Engineer: The target is the ribonuclease VapC from Actinomycetota, with this sequence: MAEEPRRALLDTSAVITPPTTQQLGRYADEVAVSVITIAELQYGVTAADDPLEQMRRRQRVQHTLDVFEVLPFDIPTTEYYGALATLVRRGGRNPRARRMDLQMAATAARHGLMLLTRNAGDFAGLDSALTVIDLSQ

The starting design is a 94-residue minibinder: GEEEKRRAERAIAEEALEAFMNLGEREARRETYRVLRRHGVSEHKAAFAARNIRLMFRRLAERFRDSGDEEALRERFLSAAEELLKYVVMRDDD

A model of the two together, with the target as the first chain:
């Protein structure tokens, strides 16, 4: 009897430093990433000064694209982004300070995924909309 | 050591590829799980790997369906599977 697989979204920090197998066994059966993570990785390629480091970062982009399902930031997801921005404002914070994090969180919420991150503080105040798992613990 | 791990990762990826090219998707996932277990991968690591490798094959096969470029499919699958195994599944104790 197979349960529906637990699906999780890895944020950029979790792609760079993957969860341990113990963490994955506890939380997720399948993993995906947001196109926003791909954008962050692409930015990192051209931001690197060292040609060898640029090559390594380009390889990481390619491997990430091949290994993981990449979820788009589509029109339905934009509605979740707006709702999450409201939660951030209700907590007295500026949603514009963490736009890319909020877009990744919106992707997770849109698809009913838990969000796995090494920077859980970047997602504070979103508990009513999605489950955030702190991988740094 | 490290060379032995890389050899195992490649062997697992090659066996997984042949399973997905020749069997139904469900049977190939099960065969991939068995291959991982024979290489000493723990139950939940093997289940995680097999599930995500199945999804990887599905995506890559769809990408190359119209071109019929089987060699490109094989090459991309092997590279991606080795990456998954190296950095996500077969990392020691972390």
């Amino acid at each position: 009897m197979a349960e529906e697989p637990r699906r999780a979204l890895l944020d950029t920090s979790a792609v760079i430093t993957p969860p341990t197998t113990q963490q994955l066994g506890r939380y997720a059966d399948e993993v995906a990433v947001s196109v926003i993570t791909i954008a962050e990785l692409q930015y990192g390629v051209t931001a690197a000064d060292d040609p060898l480091e640029q090559m390594r970062r380009r390889q990481r982009v390619q491997h990430t694209l091949d290994v993981f399902e990449v979820l788009p930031f589509d029109i339905p997801t934009t509605e979740y982004y707006g709702a999450l921005a409201t939660l951030v404002r209700r907590g007295g914070r500026n949603p514009r300070a963490r736009r890319m994090d909020l877009q990744m969180a919106a992707t997770a919420a849109r698809h009913g995924l838990m969000l796995l991150t090494r920077n859980a503080g970047d997602f504070a105040g979103l508990d009513s909309a999605l489950t955030v798992i702190d991988l740094s613990q | 050591g490290e060379e032995e791990k890389r050899r195992a990762e490649r062997a697992i990826a090659e066996e997984a590829l042949e399973a997905f090219m020749n069997l139904g998707e469900r049977e190939a996932r099960r065969e991939t799980y068995r291959v991982l277990r024979r290489h000493g991968v723990s139950e939940h690591k093997a289940a995680f790997a097999a599930r995500n490798i199945r999804l990887m094959f599905r995506r890559l096969a769809e990408r190359f369906r119209d071109s019929g470029d089987e060699e490109a499919l094989r090459e991309r699958f092997l590279s991606a599977a080795e990456e998954l195994l190296k950095y996500v599944v077969m990392r020691d104790d972390d």

Where does it sit?

Analyst: Binder helices 3 and 4 cover the target stretches from Pro18 to Val31 and from Gln62 to Glu69. All structures and binding effects here come from computation, not measurement.

Engineer: Binder Ala80, in helix 4, rests against target Asp66. Would A80N make a poorer binder?

Analyst: Yes, a poorer one is predicted. No reliable pose emerges, though asparagine may be too bulky here.

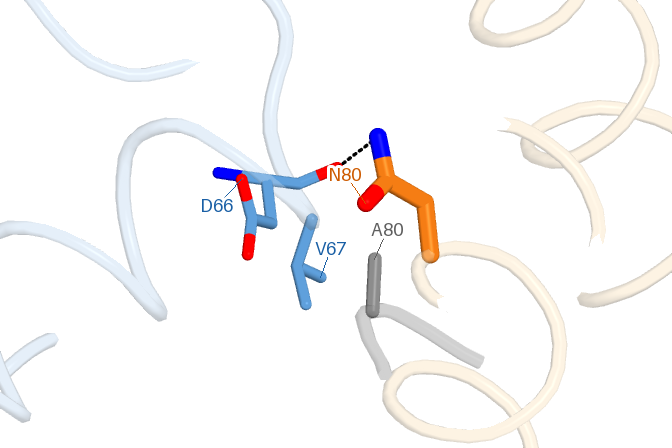
A80N, with the old side chain gray, the new one orange, and target Asp66 and Val67 blue. Dashes in these pictures mark polar contacts in a single prediction; the text goes by what most predictions agree on, which may be fewer bonds.

Engineer: Binder Arg29 has no stable contact, Lys45 touches target Thr21, and Asn52 hydrogen-bonds to the target backbone at Asp29 and Val31. Is R29E/K45R/N52Q likely to make the binder stickier?

Analyst: No, it is predicted to be less sticky, with an uncertain pose. The longer glutamine might spoil those bonds, but no single swap can be blamed.

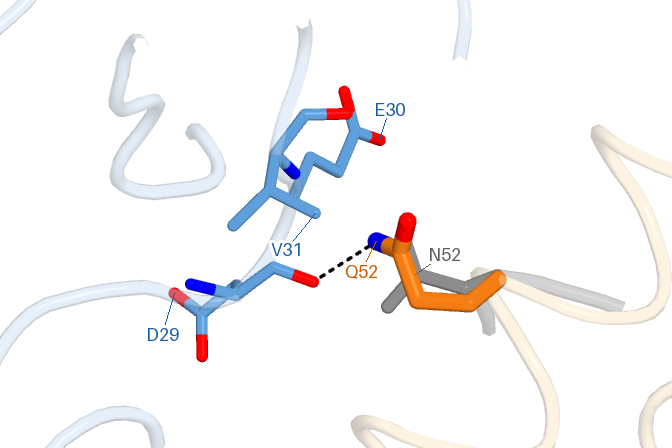
N52Q with target Asp29, Glu30 and Val31.

Engineer: Binder Tyr87, in helix 4, only grazes target Pro18. Is Y87S beneficial, detrimental or neutral?

Analyst: Detrimental, in the prediction. The variant cannot be placed confidently, and so faint a contact doesn't explain the loss.

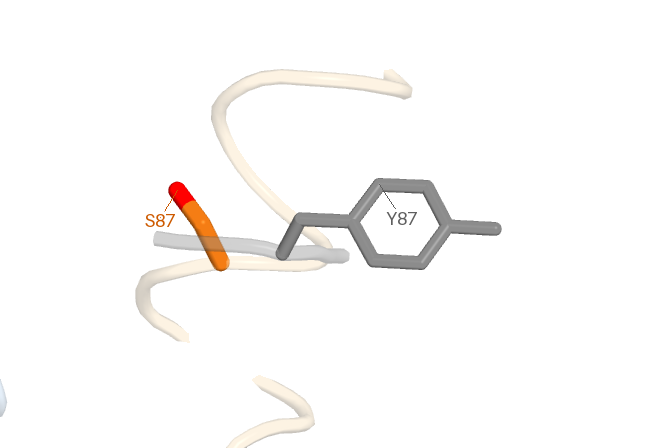
Y87S, with the variant laid onto the earlier design's pose.

Engineer: Next along, binder Val88 brushes target Pro18, Thr21 and Leu24. Suppose V88M were present. Would binding suffer?

Analyst: No, predicted binding is far better, and this becomes the working design. Met88 nestles against target Pro18, Pro19 and Phe68, while its backbone hydrogen-bonds to Thr21. The longer side chain probably fills a nonpolar hollow that valine hardly reaches.

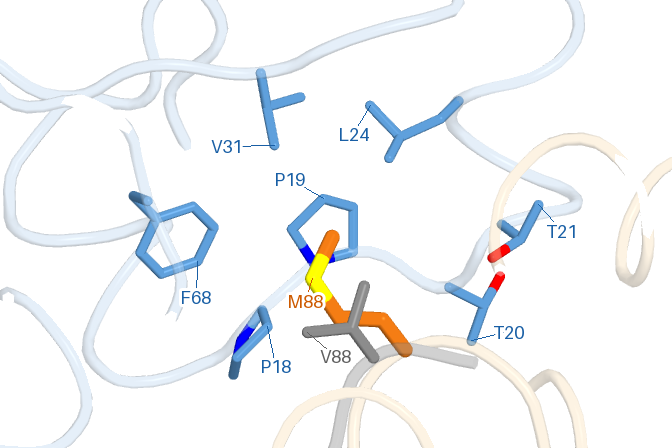
V88M with target Pro18, Pro19, Thr21 and Phe68.

Engineer: Binder Arg59, in helix 3, hydrogen-bonds to the target backbone at Asp66 and Val67 and lies against Phe68 and Glu69. Is R59Y likely to be stickier?

Analyst: No, it is modelled as far less sticky. Of those contacts, tyrosine keeps only Glu69, and the binder's hydrogen bonds to target His63 also vanish. A rigid ring seems a poor substitute for a flexible, positive donor reaching backbone carbonyls.

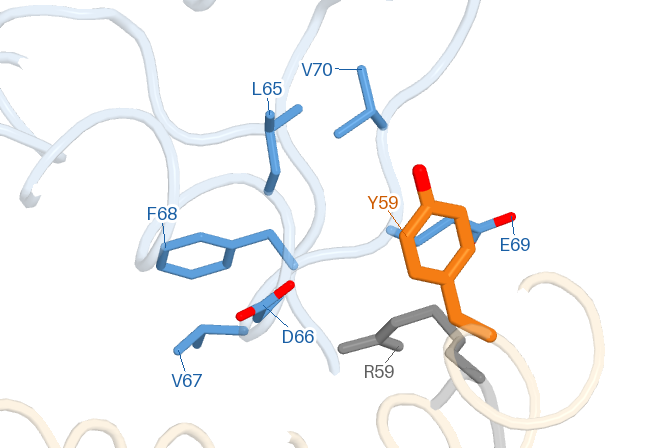
R59Y with target Asp66, Val67, Phe68 and Glu69.

Engineer: F48Y/R59L/S79D replaces that arginine too, along with binder Phe48, which touches target Thr21, Leu24 and Asp29, and binder Ser79, which hydrogen-bonds to target His63. Which label fits?

Analyst: Strongly detrimental, by prediction, with no dependable pose. Leucine's side chain cannot make arginine's hydrogen bonds, but the other swaps may contribute.

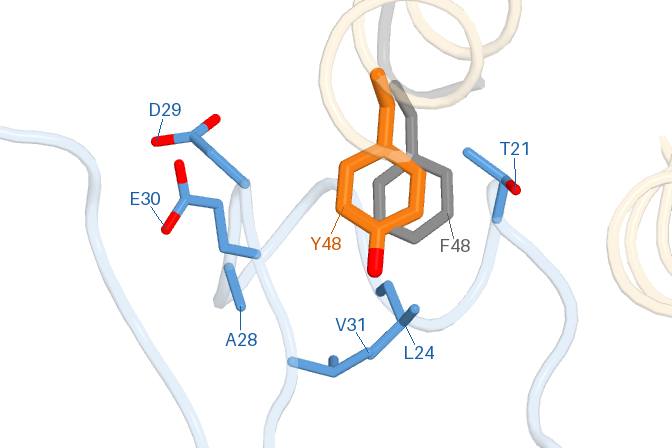
F48Y laid onto the earlier design's pose, with target Thr21, Leu24 and Asp29.

Engineer: Binder Met56, in helix 3, leans on target Val67. Would M56H give a poorer binder?

Analyst: Yes, a far poorer one is expected. Its placement is unresolved, but a polar ring plausibly suits this greasy contact badly.

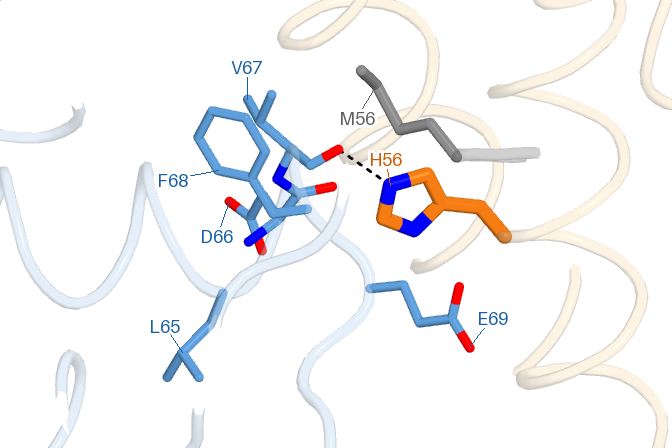
M56H with target Asp66, Val67 and Phe68.

Engineer: Arg91, in the binder's tail, hydrogen-bonds to the backbone of target Pro18 but sits near the like charge of target Arg118. Is R91L likely to be stickier?

Analyst: No, less sticky in the prediction. Leu91 finds no lasting partner, binder Met88 loses target Pro18 and Pro19, and binder Ser79 loses target His63. Those wider losses may matter more than arginine's own bond.

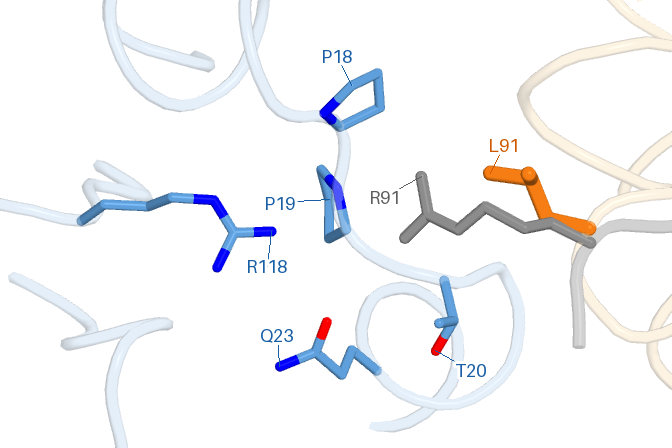
R91L with target Pro18, Pro19 and Arg118.

Engineer: Binder Glu83, in helix 4, touches target His63 and Val67, hydrogen-bonding to the histidine. Choose a label for E83Y.

Analyst: Beneficial, as computed, so it joins V88M in the working design. Tyr83 lies against target His63 without the hydrogen bond or the Val67 contact. Packing between the rings may outweigh both.

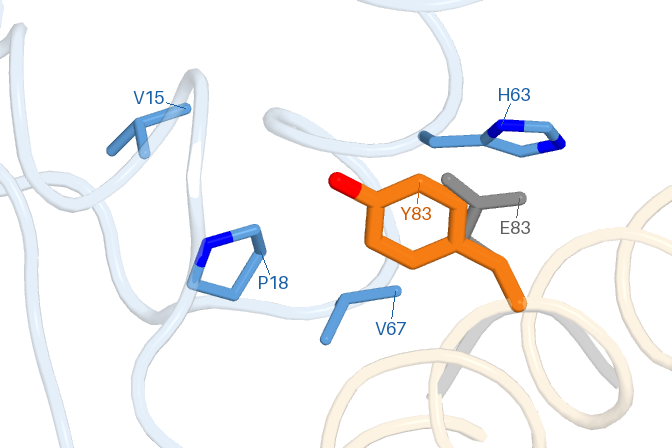
E83Y with target His63 and Val67.

Engineer: Binder Phe48 touches target Thr21, Leu24 and Asp29, binder Met56 meets target Val67, and binder Glu82 has no regular partner. Suppose F48W/M56I/E82Q were present. Would the binder be poorer?

Analyst: No, it is predicted to be better, and all three swaps are carried forward. Trp48 keeps the packing and adds hydrogen bonds to the target backbone at Ala28 and Asp29. Ile56 still meets target Val67, and Gln82 stays unengaged. Tryptophan's ring NH could explain the gain, though its effect isn't isolated.

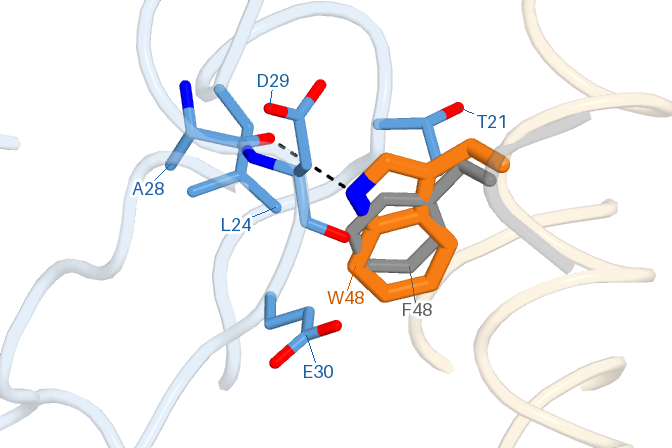
F48W with target Thr21, Leu24, Ala28 and Asp29.

Engineer: Binder Met88 sits against target Pro18, Pro19 and Phe68, with a backbone bond to Thr21. Is M88L likely to add stickiness?

Analyst: No, predicted binding is about unchanged, so methionine stays. Leucine retains those partners except Pro19, suggesting that another sizeable nonpolar side chain can serve.

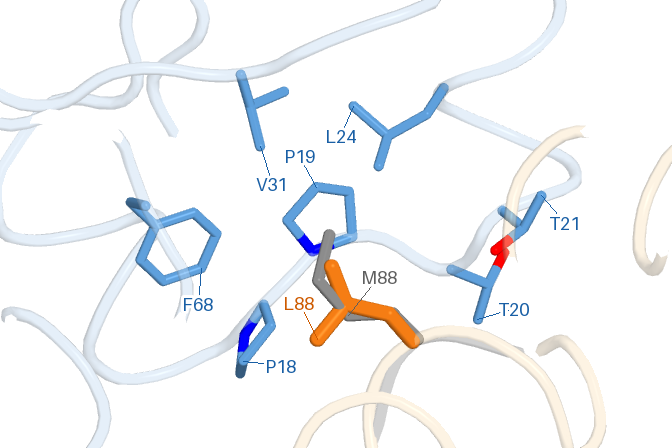
M88L with target Pro18, Pro19, Thr21 and Phe68.

Engineer: How would you label M88G, replacing the same methionine?

Analyst: Detrimental, according to the prediction. Glycine preserves backbone bonding to target Thr21 but loses the side-chain packing. That points to the value of filling the hollow, though glycine may also loosen the helix.

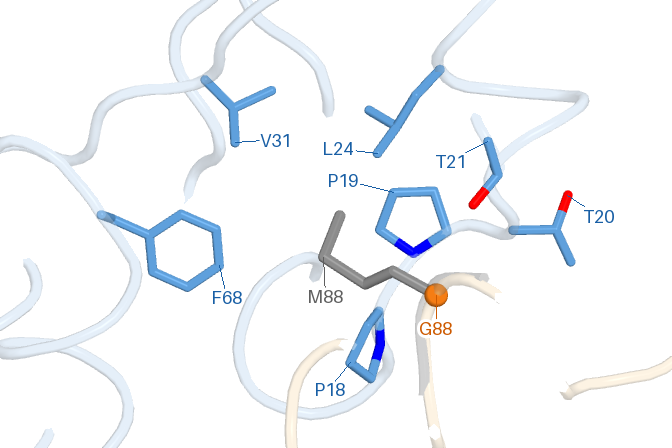
M88G with target Pro18, Pro19, Thr21 and Phe68.

Engineer: Binder Arg63 and Arg76 form salt bridges with target Asp66. The former also bonds to target Leu65's backbone, and the latter touches target Gln62. Binder Asp94 has no stable contact. Would R63Y/R76N/D94N make a poorer binder?

Analyst: Yes, a poorer one is expected. Tyr63 and Asn94 make no lasting contact, and Asn76 merely skims target Gln62 and Asp66. The lost salt bridges are a likely cause, although the swaps come together.

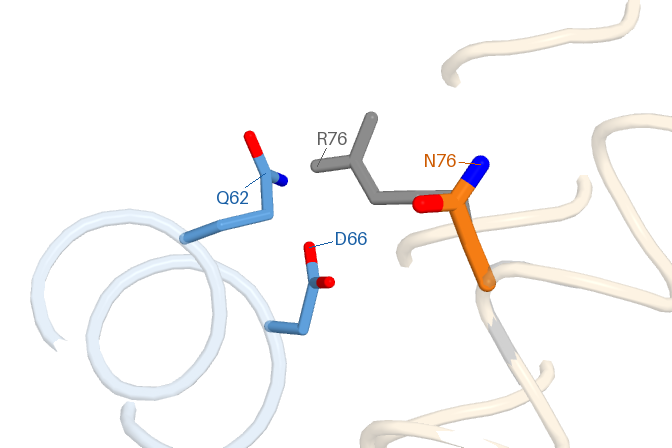
R76N with target Gln62 and Asp66.

Engineer: Is D94V alone, at that unengaged end of the binder, likely to make it stickier?

Analyst: No, it is modelled as about the same and isn't kept. Valine finds no steady partner either, presumably because it lies outside the interface.

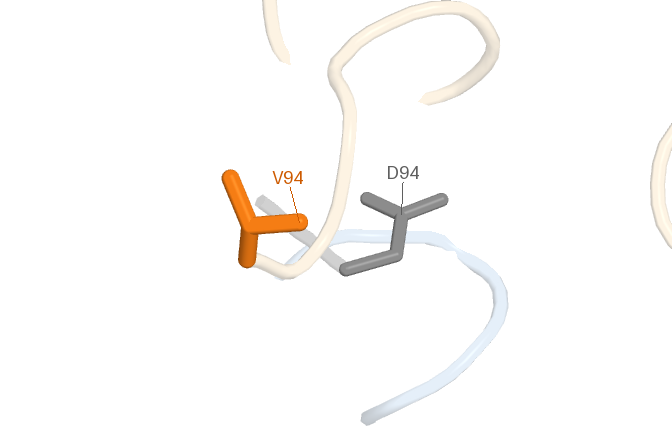
D94V, with the old binder laid onto the new pose.

Engineer: Binder Arg59 still bonds to the target backbone at Asp66 and Val67 and touches Phe68. Is R59K beneficial, detrimental or neutral?

Analyst: Neutral, as predicted, and arginine stays. Lysine bonds to the target backbone at Leu65 and Phe68 instead, and rests on Asp66. Either long, positive donor apparently suits this stretch.

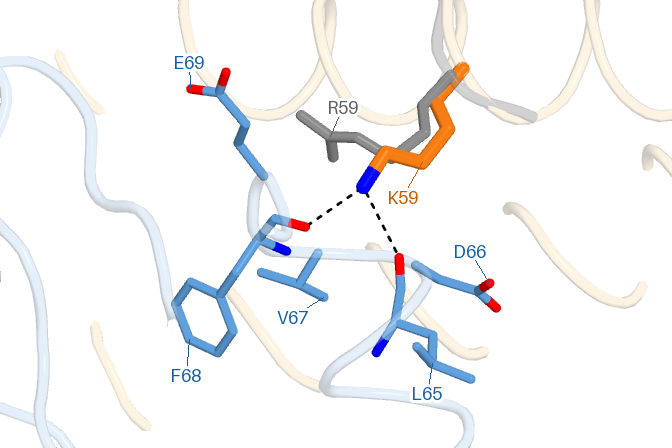
R59K with target Leu65, Asp66, Val67 and Phe68.

Engineer: Binder Arg91 bonds to target Pro18's backbone and now touches target Thr20, still near Arg118. Suppose R91S were present. Would binding be poorer?

Analyst: No, it is expected to be about as good, and the working design stands. Serine only brushes target Thr20. Relief of charge repulsion may offset the lost bond.

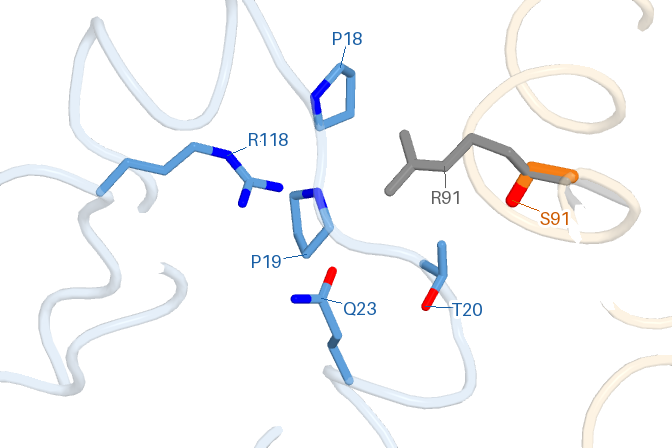
R91S with target Pro18, Thr20 and Arg118.

Engineer: Which design ranks best overall?

Analyst: The one carrying F48W/M56I/E82Q/E83Y/V88M, with a confidently modelled interface and far better predicted binding than the start: GEEEKRRAERAIAEEALEAFMNLGEREARRETYRVLRRHGVSEHKAAWAARNIRLIFRRLAERFRDSGDEEALRERFLSAAQYLLKYMVMRDDD

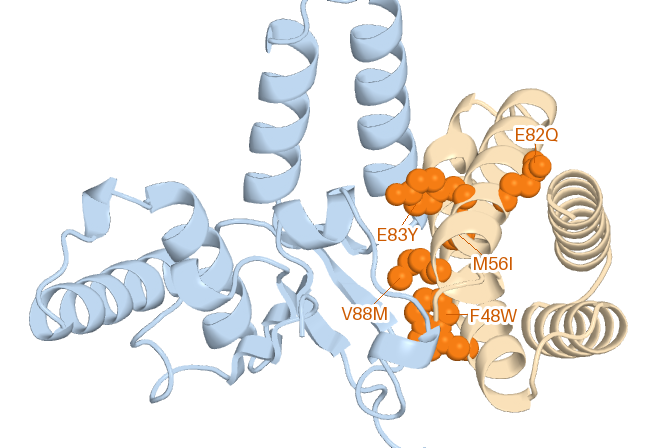
The final complex, with the target pale blue, the binder pale orange, and side chains that differ from the start as orange spheres.

Engineer: What does this target want from a binder?

Analyst: The predictions favor methionine or leucine at binder position 88, against target Pro18 and Phe68, and tyrosine at 83, against target His63. They also favor a combination including tryptophan at 48, bonding to the target backbone at Ala28 and Asp29, and nonpolar isoleucine at 56, on target Val67. Around target Asp66 they prefer positive side chains: arginine or lysine at binder position 59 for backbone bonds, and arginines at 63 and 76 for salt bridges.

On the binder, they disfavor valine or glycine at 88, tyrosine at 59, histidine at 56, asparagine at 80, serine at 87 and leucine at 91. The tail tolerates serine at 91 or valine at 94, with no clear predicted gain.